Nanobody edits against a fish CARD domain-containing protein, round by round

The feature to notice first on this site is an aspartate on one of the target's helices: a fixed negative charge, with hydrophobic and small residues around it. The target is a CARD domain-containing protein from Protacanthopterygii, a group of ray-finned fishes, and the sequence may be just one domain of it. The binder is a nanobody. Everything here, structures and outcomes alike, is computed, and nothing has been measured.

Target: IHHLLGQKNNRVEFVDRHRSALIQTVTMVMPIADDLLQRGMMQGEKYAIIHAARTSQDQMRELYKILNNGEVKSAFYKILQDKERFLVQDLGGSIHTGARAHTHTPSNAE
Starting binder: DVQLVESGGGLVQAGGSLRLSCAASGFTFDAFLEYWGRQAPGKGREWVSGIVIDRGLPAYASSVKGRFTISRDNAKNTLYLQMNNLKPEDTALYYCVKFVLTYSGGGYYYKPYAYWGQGTQVTVSS

A model of the two together, with the target as the first chain:
């Protein structure tokens, strides 16, 4: 079925699949970190390390270290949808869609 | 010389309230994050609540959300934690932490540096 693992697994897969692209393209990292902190999903020491990193790429690399379970990854996806809508659409294939879910074949979105 | 001094701890019965203070002196740099942590006997350190200074945004661990309120008095350079509806599991040494950026690498990158208070004991009896 198209939702064998549910919507959360699709979000988790997106986060894992596009790690390199997100590291290279997300520049406004601290608003995302603020939201994760407010959700109780990030510790203050990790927030401080992310804040102090020299580049947005290093900030994202440090942020990815806290994405250690499905719940946090799903929250991160939702935050990206809110704050980086265009990027999520481009990477998630909303133009190039994972429409093959009708065929029970995994999406090739990138 | 920077000093962070916590106060306001003590013994309180379950359901009670306490207000913790963290007074900073000698502090000449703006912190970017200030927070309260706690450590219960036999447990690791737990982040409790923080303020992202440049955004003015409070944040809370899920275990205290709705019961604790963090705030600052900028004129007094003092961080507060109002703790309501206290439970025995809130028993811990509470400490404040202030993060600043320090100048490093020949002037073009920063490293986080933390100032720590010694802590104030909170004991909640049932």
């Amino acid at each position: 079925i198209h939702h064998l693992l549910g919507q959360k697994n699709n979000r988790v897969e997106f986060v894992d699949r596009h790690r390199s692209a997100l590291i290279q393209t997300v520049t406004m990292v601290m608003p995302i970190a603020d939201d994760l902190l407010q959700r109780g999903m990030m510790q203050g020491e990790k927030y401080a390390i992310i804040h102090a990193a020299r580049t947005s790429q290093d900030q994202m690399r440090e942020l990815y270290k806290i994405l250690n379970n499905g719940e946090v990854k799903s929250a991160f996806y939702k935050i990206l949808q809110d704050k980086e809508r265009f990027l999520v659409q481009d990477l998630g294939g909303s133009i190039h869609t994972g429409a093959r879910a009708h065929t029970h074949t995994p999406s090739n979105a990138e | 010389d920077v000093q962070l001094v916590e106060s306001g701890g003590g013994l309180v019965q379950a359901g009670g309230s306490l207000r913790l203070s963290c007074a900073a002196s000698g502090f000449t740099f703006d912190a970017f994050l200030e927070y309260w942590g706690r450590q219960a006997p036999g447990k690791g350190r737990e982040w409790v609540s923080g303020i992202v200074i440049d955004r003015g945004l409070p944040a809370y661990a899920s275990s205290v959300k709705g019961r604790f309120t963090i705030s600052r008095d900028n004129a007094k350079n003092t961080l507060y934690l109002q703790m309501n509806n206290l439970k025995p599991e809130d028993t811990a040494l509470y400490y404040c932490v202030k993060f600043v950026l320090t100048y490093s690498g020949g002037g073009y990158y920063y490293k986080p540096y933390a100032y720590w208070g010694q802590g104030t004991q909170v004991t909640v009896s049932s």

Numbering simply runs along each chain, so the nanobody numbers are not a standard antibody scheme.

That aspartate is the target's Asp34. In the starting model, the binder's Arg55, in CDR2, forms a salt bridge with it. The rest of CDR2 (Leu57, Pro58, Ala59) lies along the target's Leu37 and Gln38, while Val52 meets the target's Tyr47. From CDR1, Phe32 rests on the target's Ala48 and His51, Leu33 on Gly44 and Tyr47, and Tyr35 on Gly44 with a hydrogen bond to Glu45. CDR3 brings Phe99 to the target's Glu45 and Ala48, Leu101 to His51 and Ala52, Tyr109 to Arg54, and Pro112 to Ala52. Each round below edits the working design, which at first is this starting binder.

The first round combines Phe32Leu and Ala59Met with Tyr110Glu in CDR3. Together they yield a binder that, compared to the working design, is predicted to grip the target far less firmly, so the working design stays put. Before the edits, Phe32 covers the target's Ala48 and His51, Ala59 sits against Leu37 and Gln38, and Tyr110 only grazes Ala52. Afterwards the model can't place the binder reliably, so there are no new contacts to read. Leucine is smaller than phenylalanine and not aromatic, which may matter, but three edits moved at once and the blame can't be divided.

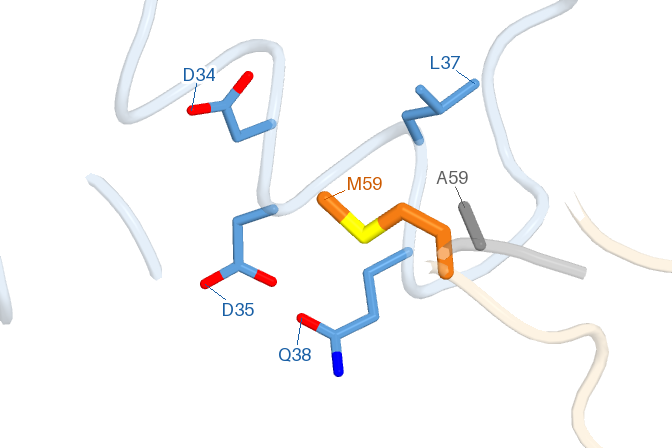
Close-up of the binder's Ala59Met, with the old side chain in gray, the new one in orange, and the target's Asp34, Asp35, Leu37 and Gln38 in blue. Dashes in these pictures mark polar contacts in a single prediction; a bond that most other predictions lack is treated as absent in the text.

The second round pairs Phe32His with Arg55Tyr. In this model, the pair appears to leave the binder much worse at binding the target, and neither edit is kept. Phe32 gives up its place on the target's Ala48 and His51, and Arg55 its salt bridge with Asp34, with no trustworthy pose to show what replaces them. Tyrosine carries no positive charge to offer Asp34, which is a likely part of the loss, but this round can't separate it from the change at 32.

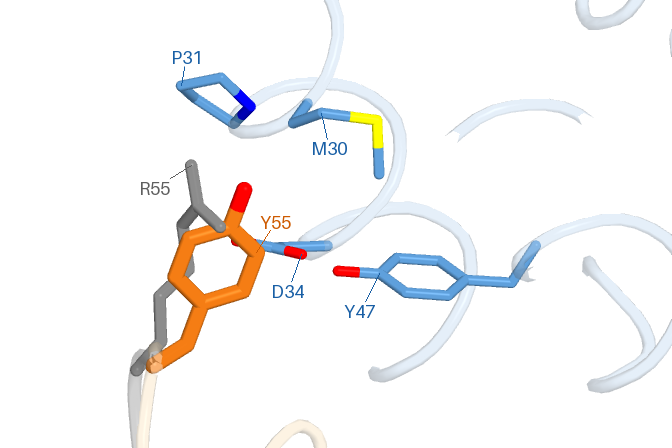
Close-up of the binder's Arg55Tyr, the variant laid onto the earlier design's pose, with the target's Met30, Pro31, Asp34 and Tyr47 drawn.

The third round tries Phe32His alone. Honestly, the Phe32His mutant looks like a big step backward in the predictions, and the working design is unchanged. Here the result belongs to one residue: replacing the phenylalanine that covers the target's Ala48 and His51 is enough to lose a dependable pose. Histidine is also aromatic, but it is smaller and more polar, so it probably suits the space over Ala48 less well.

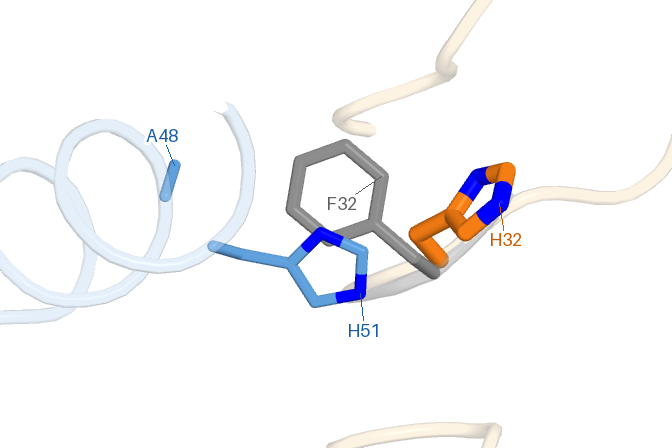
Close-up of the binder's Phe32His, the variant laid onto the earlier design's pose, with the target's Ala48 and His51 drawn.

The fourth round puts Phe32Asp together with Pro58Leu and Tyr109Ala. Binding was evaluated computationally for the trio, which is predicted to hurt binding, so it is dropped. In the working design, Phe32 covers the target's Ala48 and His51, the backbone of Pro58 hydrogen-bonds to Gln38, and Tyr109 lies against Arg54. None of these can be traced in the variant, whose pose is uncertain. Aspartate is small and charged, a poor stand-in for a large hydrophobic ring, though the other two edits may share the cost.

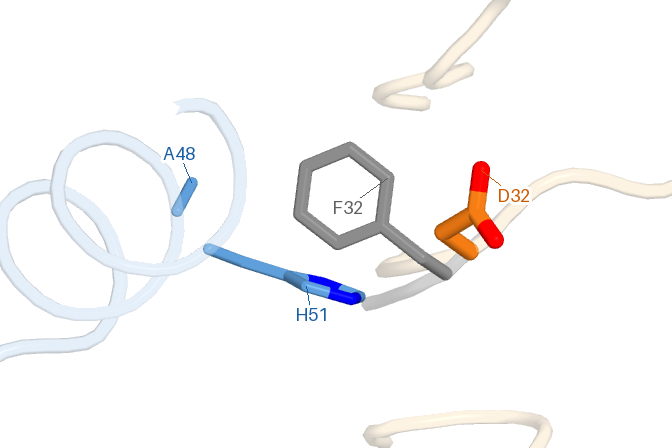
Close-up of the binder's Phe32Asp, with the target's Ala48 and His51 drawn.

The fifth round changes three neighbors in CDR3: Tyr108Arg, Tyr110Arg and Lys111Glu. They yield a binder that, compared to the working design, is predicted to grip the target more firmly, and all three are carried forward. Tyr108 and Tyr110 had only slight contact with the target's Arg54 and Ala52, and Lys111 had none that lasted. Now the side chain of Arg110 hydrogen-bonds to the backbone of the target's Ala52 and Ala53, and it also lies against Ala52. Arg108 finds no lasting partner, and Glu111 is only just near Ala52. Pro112 gains contact with Ile49, while Tyr109 loses Arg54. Arginine's long, polar side chain may be what lets position 110 reach that backbone, but the gain belongs to the set.

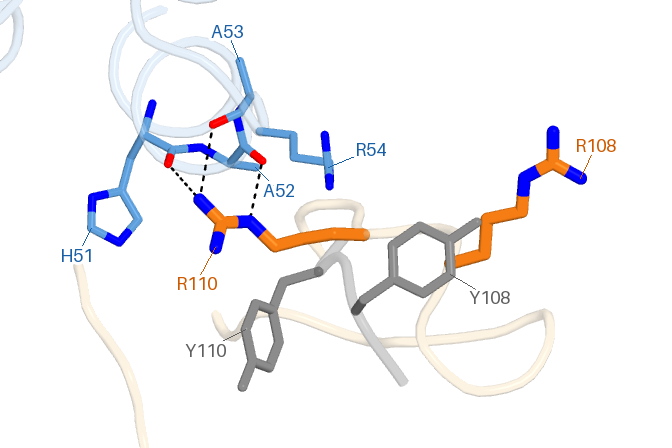
Close-up of the binder's Tyr110Arg and Tyr108Arg, with the target's His51, Ala52, Ala53 and Arg54 drawn.

The sixth round brings Pro58Ile in CDR2, plus Gly106Ser and Pro112Ile in CDR3. In this model, the three edits appear to leave the binder better at binding the target, and they join the working design. The contacts are a mixed ledger. Position 58 loses its backbone hydrogen bond to the target's Gln38, Ser106 touches nothing consistently, and Ile112 keeps Ile49 and Ala52 but lets go of Ala48. Elsewhere, Leu33 gains Ala48 and the binder's Asp54 gains a hydrogen bond to His51, while Leu101 loses His51 and Arg110 loses one of its backbone bonds, the one to Ala52. These contacts don't clearly explain the improvement.

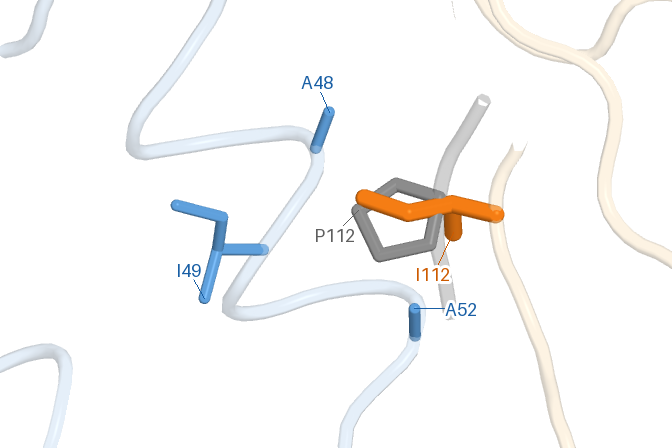
Close-up of the binder's Pro112Ile, with the target's Ala48, Ile49 and Ala52 drawn.

The seventh round swaps one hydrophobic residue for another at three places: Phe32Met, Leu33Ile and Val52Leu. Honestly, the triple mutant looks like a large step backward by prediction, and the working design stands. Phe32 had covered the target's Ala48 and His51, Leu33 Gly44 and Ala48, and Val52 Tyr47. The variant has no reliable placement. Being hydrophobic is evidently not sufficient here; shape probably counts too, though the round can't say at which of the three positions.

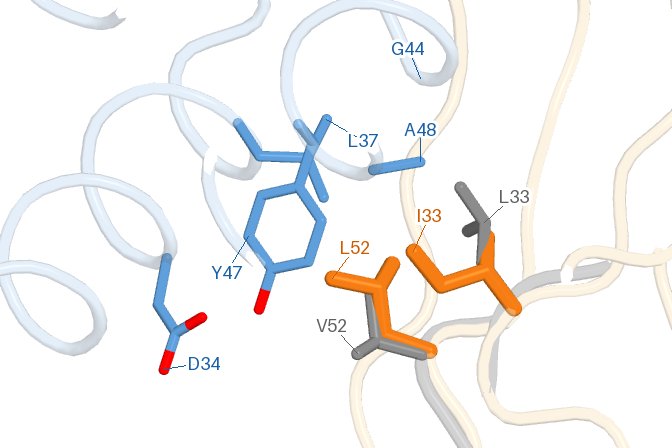
Close-up of the binder's Leu33Ile and Val52Leu, with the target's Asp34, Leu37, Gly44, Tyr47 and Ala48 drawn.

The eighth round combines Arg55Tyr, Tyr109Arg and Arg110Met. Binding was evaluated in the model for this set, which is predicted to hurt binding badly, so it isn't kept. This time the pose can be read. Tyr55 still touches the target's Asp34 but has lost the salt bridge and the contact with Met30. Arg109 no longer meets Arg54, and Met110 stays on Ala52 without the hydrogen bonds Arg110 made to the backbone of His51 and Ala53. The hydrogen bond from the binder's Asp54 to His51 goes as well. The likeliest reading is a loss of charged and polar pairing, shared among the edits.

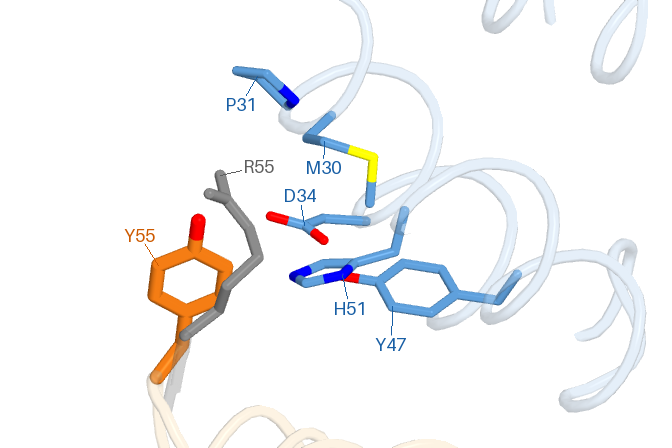
Close-up of the binder's Arg55Tyr, with the target's Met30, Pro31, Asp34, Tyr47 and His51 drawn.

The ninth round joins Asp30Pro in CDR1 with Leu101Tyr in CDR3. The pair yields a binder that, compared to the working design, is predicted to grip the target more firmly, and both edits go forward. Position 30 has no lasting target contact before or after. Position 101 changes a lot: Leu101 only lay against the target's Ala52, whereas Tyr101 covers both His51 and Ala52 and hydrogen-bonds to His51, side chain and backbone. Tyrosine offers a ring and a polar hydroxyl together, which probably suits this spot, although Asp30Pro can't be ruled out as a contributor.

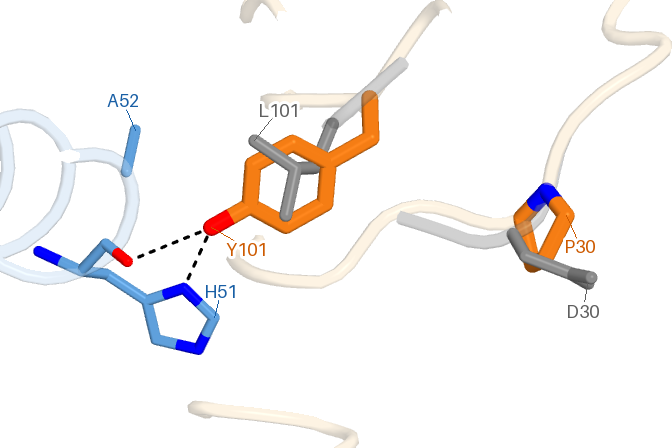
Close-up of the binder's Leu101Tyr and Asp30Pro, with the target's His51 and Ala52 drawn.

The tenth round tests Val52Pro, Asp54Lys and Tyr109His. In this model, the trio appears to leave the binder far worse at binding the target, and the working design is kept. Val52 had met the target's Tyr47, Asp54 had hydrogen-bonded to His51, and Tyr109 had lain against Arg54. All three replacements lack steady contacts, and the whole binder sits differently. Lysine reverses the charge at 54, which may contribute, but with the pose shifted no single cause stands out.

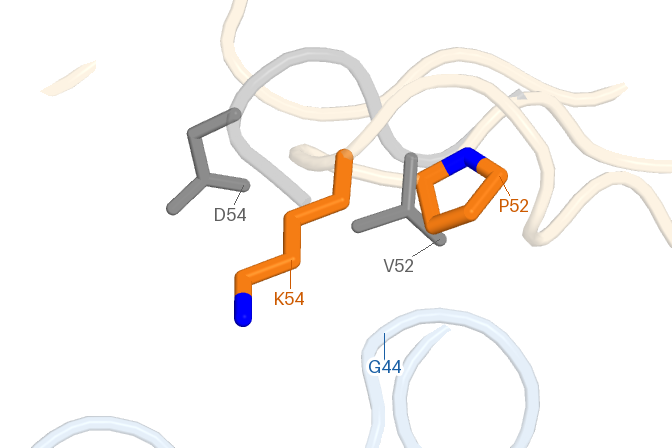
Close-up of the binder's Val52Pro and Asp54Lys, the old binder laid onto the new pose, with the target's Gly44 drawn.

The eleventh round is a single edit, Thr102Pro, in CDR3. Honestly, the Thr102Pro mutant looks like an improvement in the predictions, and it becomes part of the working design. Residue 102 has no steady target contact as either threonine or proline, so any effect is indirect. The backbones of Gly105 and Gly107 now hydrogen-bond to the target's Arg54, and that of Trp47 to Gln43, while Ile112 loses Ala52. Proline restricts the backbone, so it may help hold the loop in a useful shape.

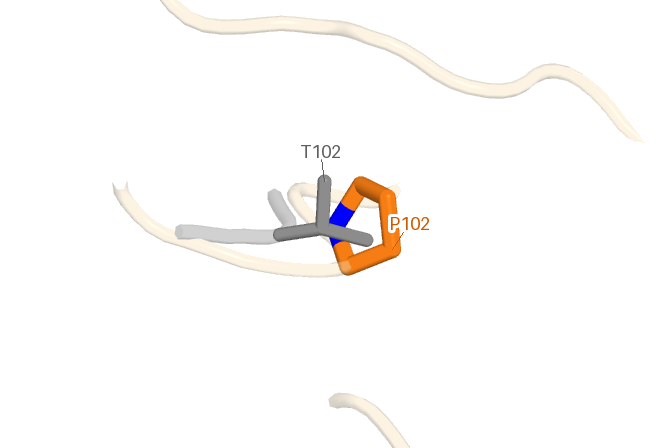
Close-up of the binder's Thr102Pro, with no target residue close enough to be drawn.

The twelfth round is Ser104Phe, also in CDR3. Binding was evaluated computationally for this edit, which is predicted to neither help nor hurt binding, so the working design keeps its serine. The backbone of Ser104 hydrogen-bonds to the target's Arg54, and Phe104 has no lasting contact at all. Other CDR3 residues also engage Arg54, which may be why losing this one bond costs so little.

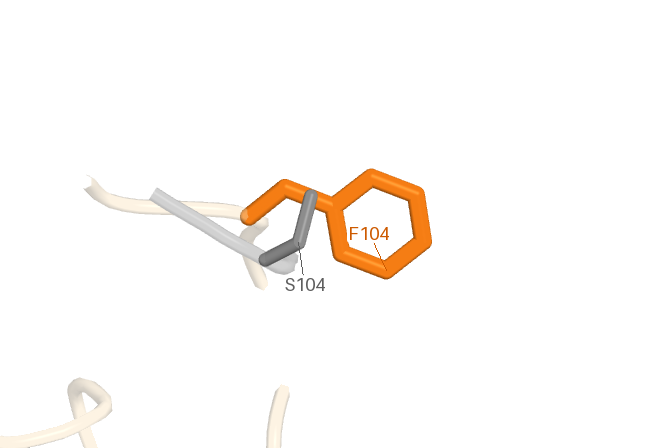
Close-up of the binder's Ser104Phe, with no target residue close enough to be drawn.

The thirteenth round pairs Tyr35Gln in CDR1 with Leu57His in CDR2. It yields a binder that, compared to the working design, is predicted to grip the target far less firmly, and the pair is dropped. Tyr35 had rested on the target's Gly44, and Leu57 on Asp34 and Gln38. No dependable pose remains. Both edits trade a largely hydrophobic side chain for a more polar one, a plausible reason, but their shares can't be separated.

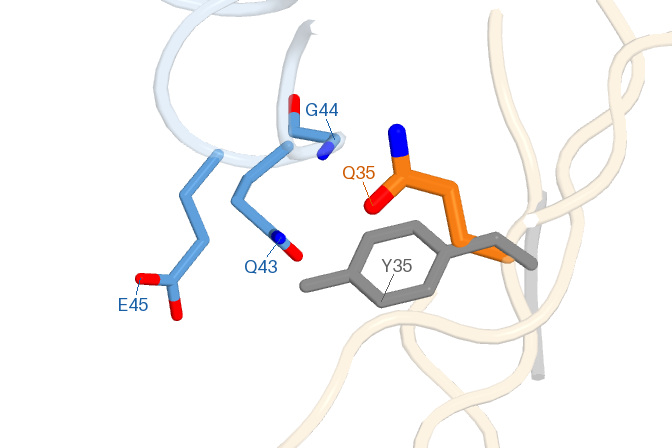
Close-up of the binder's Tyr35Gln, the variant laid onto the earlier design's pose, with the target's Gln43, Gly44 and Glu45 drawn.

The fourteenth round makes three CDR edits: Asp54Tyr, Ser106Asp and Tyr109Glu. In this model, they appear to leave the binder much worse at binding the target, and none is kept. Oddly, there are gains to see. Tyr54 hydrogen-bonds to the target's Tyr47 and His51, and Glu109 forms a salt bridge with Arg54. But Tyr109 had covered Ala52, Ala53 and Glu62 and hydrogen-bonded to Glu62, and all of that goes. So do Tyr35's contact with Gly44, Trp47's backbone bond to Gln43 and Arg55's contact with Met30. A glutamate would be repelled by Glu62, which may be part of it.

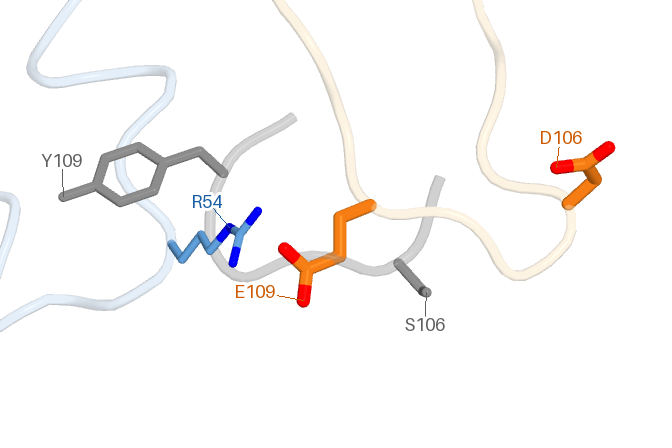
Close-up of the binder's Tyr109Glu and Ser106Asp, the old binder laid onto the new pose, with the target's Arg54 drawn.

The fifteenth round combines Leu33His, Tyr35His and Ile112Val. Honestly, this mutant looks like a large step backward by prediction, and the working design remains. Leu33 had rested on the target's Gly44 and Ala48, but His33 just brushes Gly44. His35 is only marginally in touch with Gly44 and Glu45, and Val112 trades Ala48 for a faint contact with Ala52. The backbone bonds from Trp47 to Gln43 and from Ile58 to Gln38 also disappear. Less hydrophobic cover on this helix is the probable theme, with the three edits inseparable.

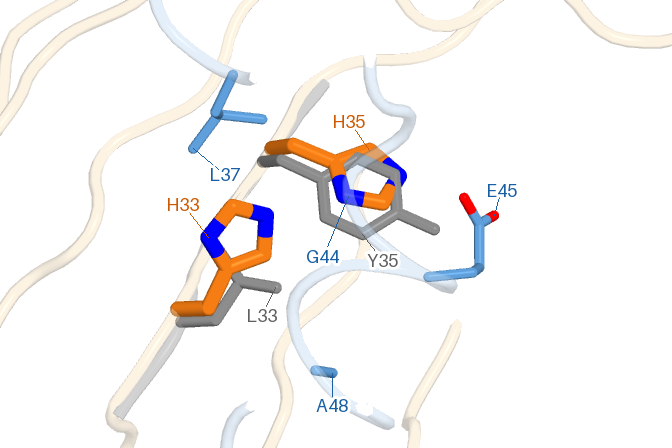
Close-up of the binder's Leu33His and Tyr35His, with the target's Leu37, Gly44, Glu45 and Ala48 drawn.

The sixteenth round isolates Tyr35Phe. Binding was evaluated in the model for this edit, which is predicted to neither help nor hurt binding, and the working design keeps its tyrosine. Tyr35 lies against the target's Gly44; Phe35 is lightly in contact with Gly44 and Glu45. The two side chains differ only by a hydroxyl, so that hydroxyl seems to matter little here.

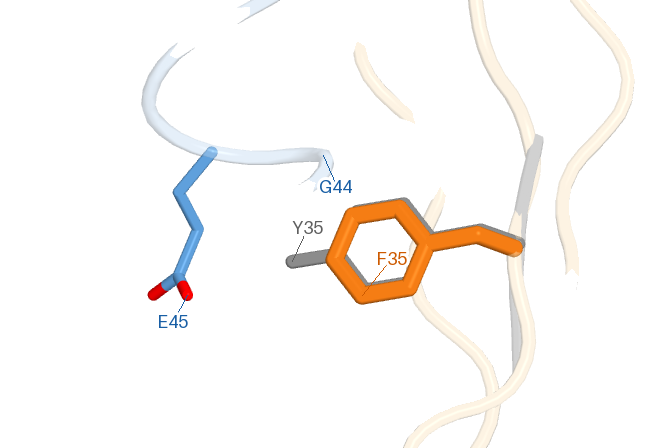
Close-up of the binder's Tyr35Phe, with the target's Gly44 and Glu45 drawn.

The seventeenth round brings Arg55Lys, Arg108Pro and Ile112Ala. The trio yields a binder that, compared to the working design, is predicted to grip the target far less firmly, so it is not adopted. Lys55 keeps the salt bridge with the target's Asp34 but loses Met30. Pro108 keeps the backbone hydrogen bond with Arg54 but loses Arg108's salt bridge with Asp58, though it also removes a positive charge from beside Arg61. Ala112 swaps Ala48 for a marginal touch on Ala52. Lost charge pairing and lost bulk both fit the result, in unknown proportion.

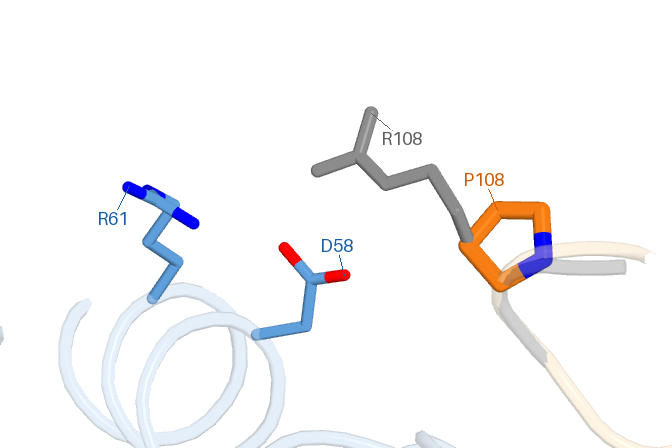
Close-up of the binder's Arg108Pro, with the target's Asp58 and Arg61 drawn.

That was the last round. The overall best is the working design as it stood after Thr102Pro, predicted to bind far better than the starting binder, with a confidently modelled interface.

Final binder: DVQLVESGGGLVQAGGSLRLSCAASGFTFPAFLEYWGRQAPGKGREWVSGIVIDRGLIAYASSVKGRFTISRDNAKNTLYLQMNNLKPEDTALYYCVKFVYPYSGSGRYREIYAYWGQGTQVTVSS

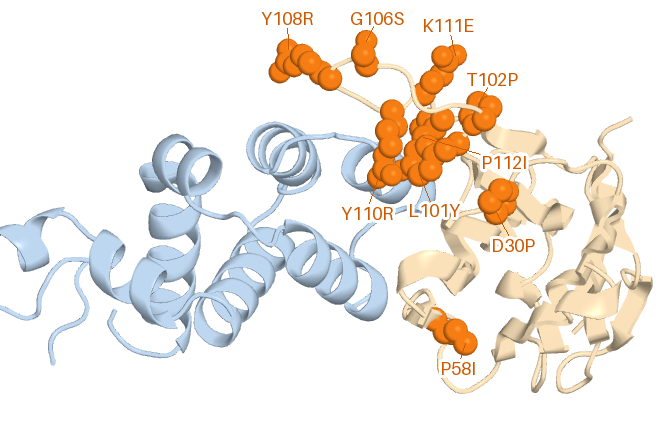
The whole final complex, with the target in pale blue, the binder in pale orange, and the side chains that differ from the start as orange spheres.

So what does this target want from a binder? The predictions favor a phenylalanine at binder position 32, over the target's Ala48 and His51. Histidine alone is heavily penalized there, and leucine, methionine and aspartate all appear in losing sets. Position 35 favors an aromatic ring, with or without the hydroxyl; glutamine and histidine appear only in losing combinations. Leu33 and Val52 are best left alone, since every set that changed them fared far worse, though never in isolation.

Facing Asp34, the predictions favor arginine at 55. Tyrosine loses the salt bridge, and even lysine, which keeps it, sits in a losing set. Asp54, which hydrogen-bonds to His51, also looks worth keeping, with the same caveat about combined edits.

In CDR3, tyrosine at 101 looks well matched to His51 and Ala52, and arginine at 110 to the backbone nearby, though both arrived with company. Tyr109 favors staying a tyrosine, and position 112 a bulky isoleucine over valine or alanine, again judging only from mixed sets. Proline at 102 is the one clean single-edit gain, made without touching the target, while position 104 seems tolerant. What to avoid, on these predictions, is shrinking or adding polarity to the hydrophobic cover over Gly44 and Ala48, giving up the positive charge opposite Asp34, and assuming that one new salt bridge or hydrogen bond will pay for several lost contacts.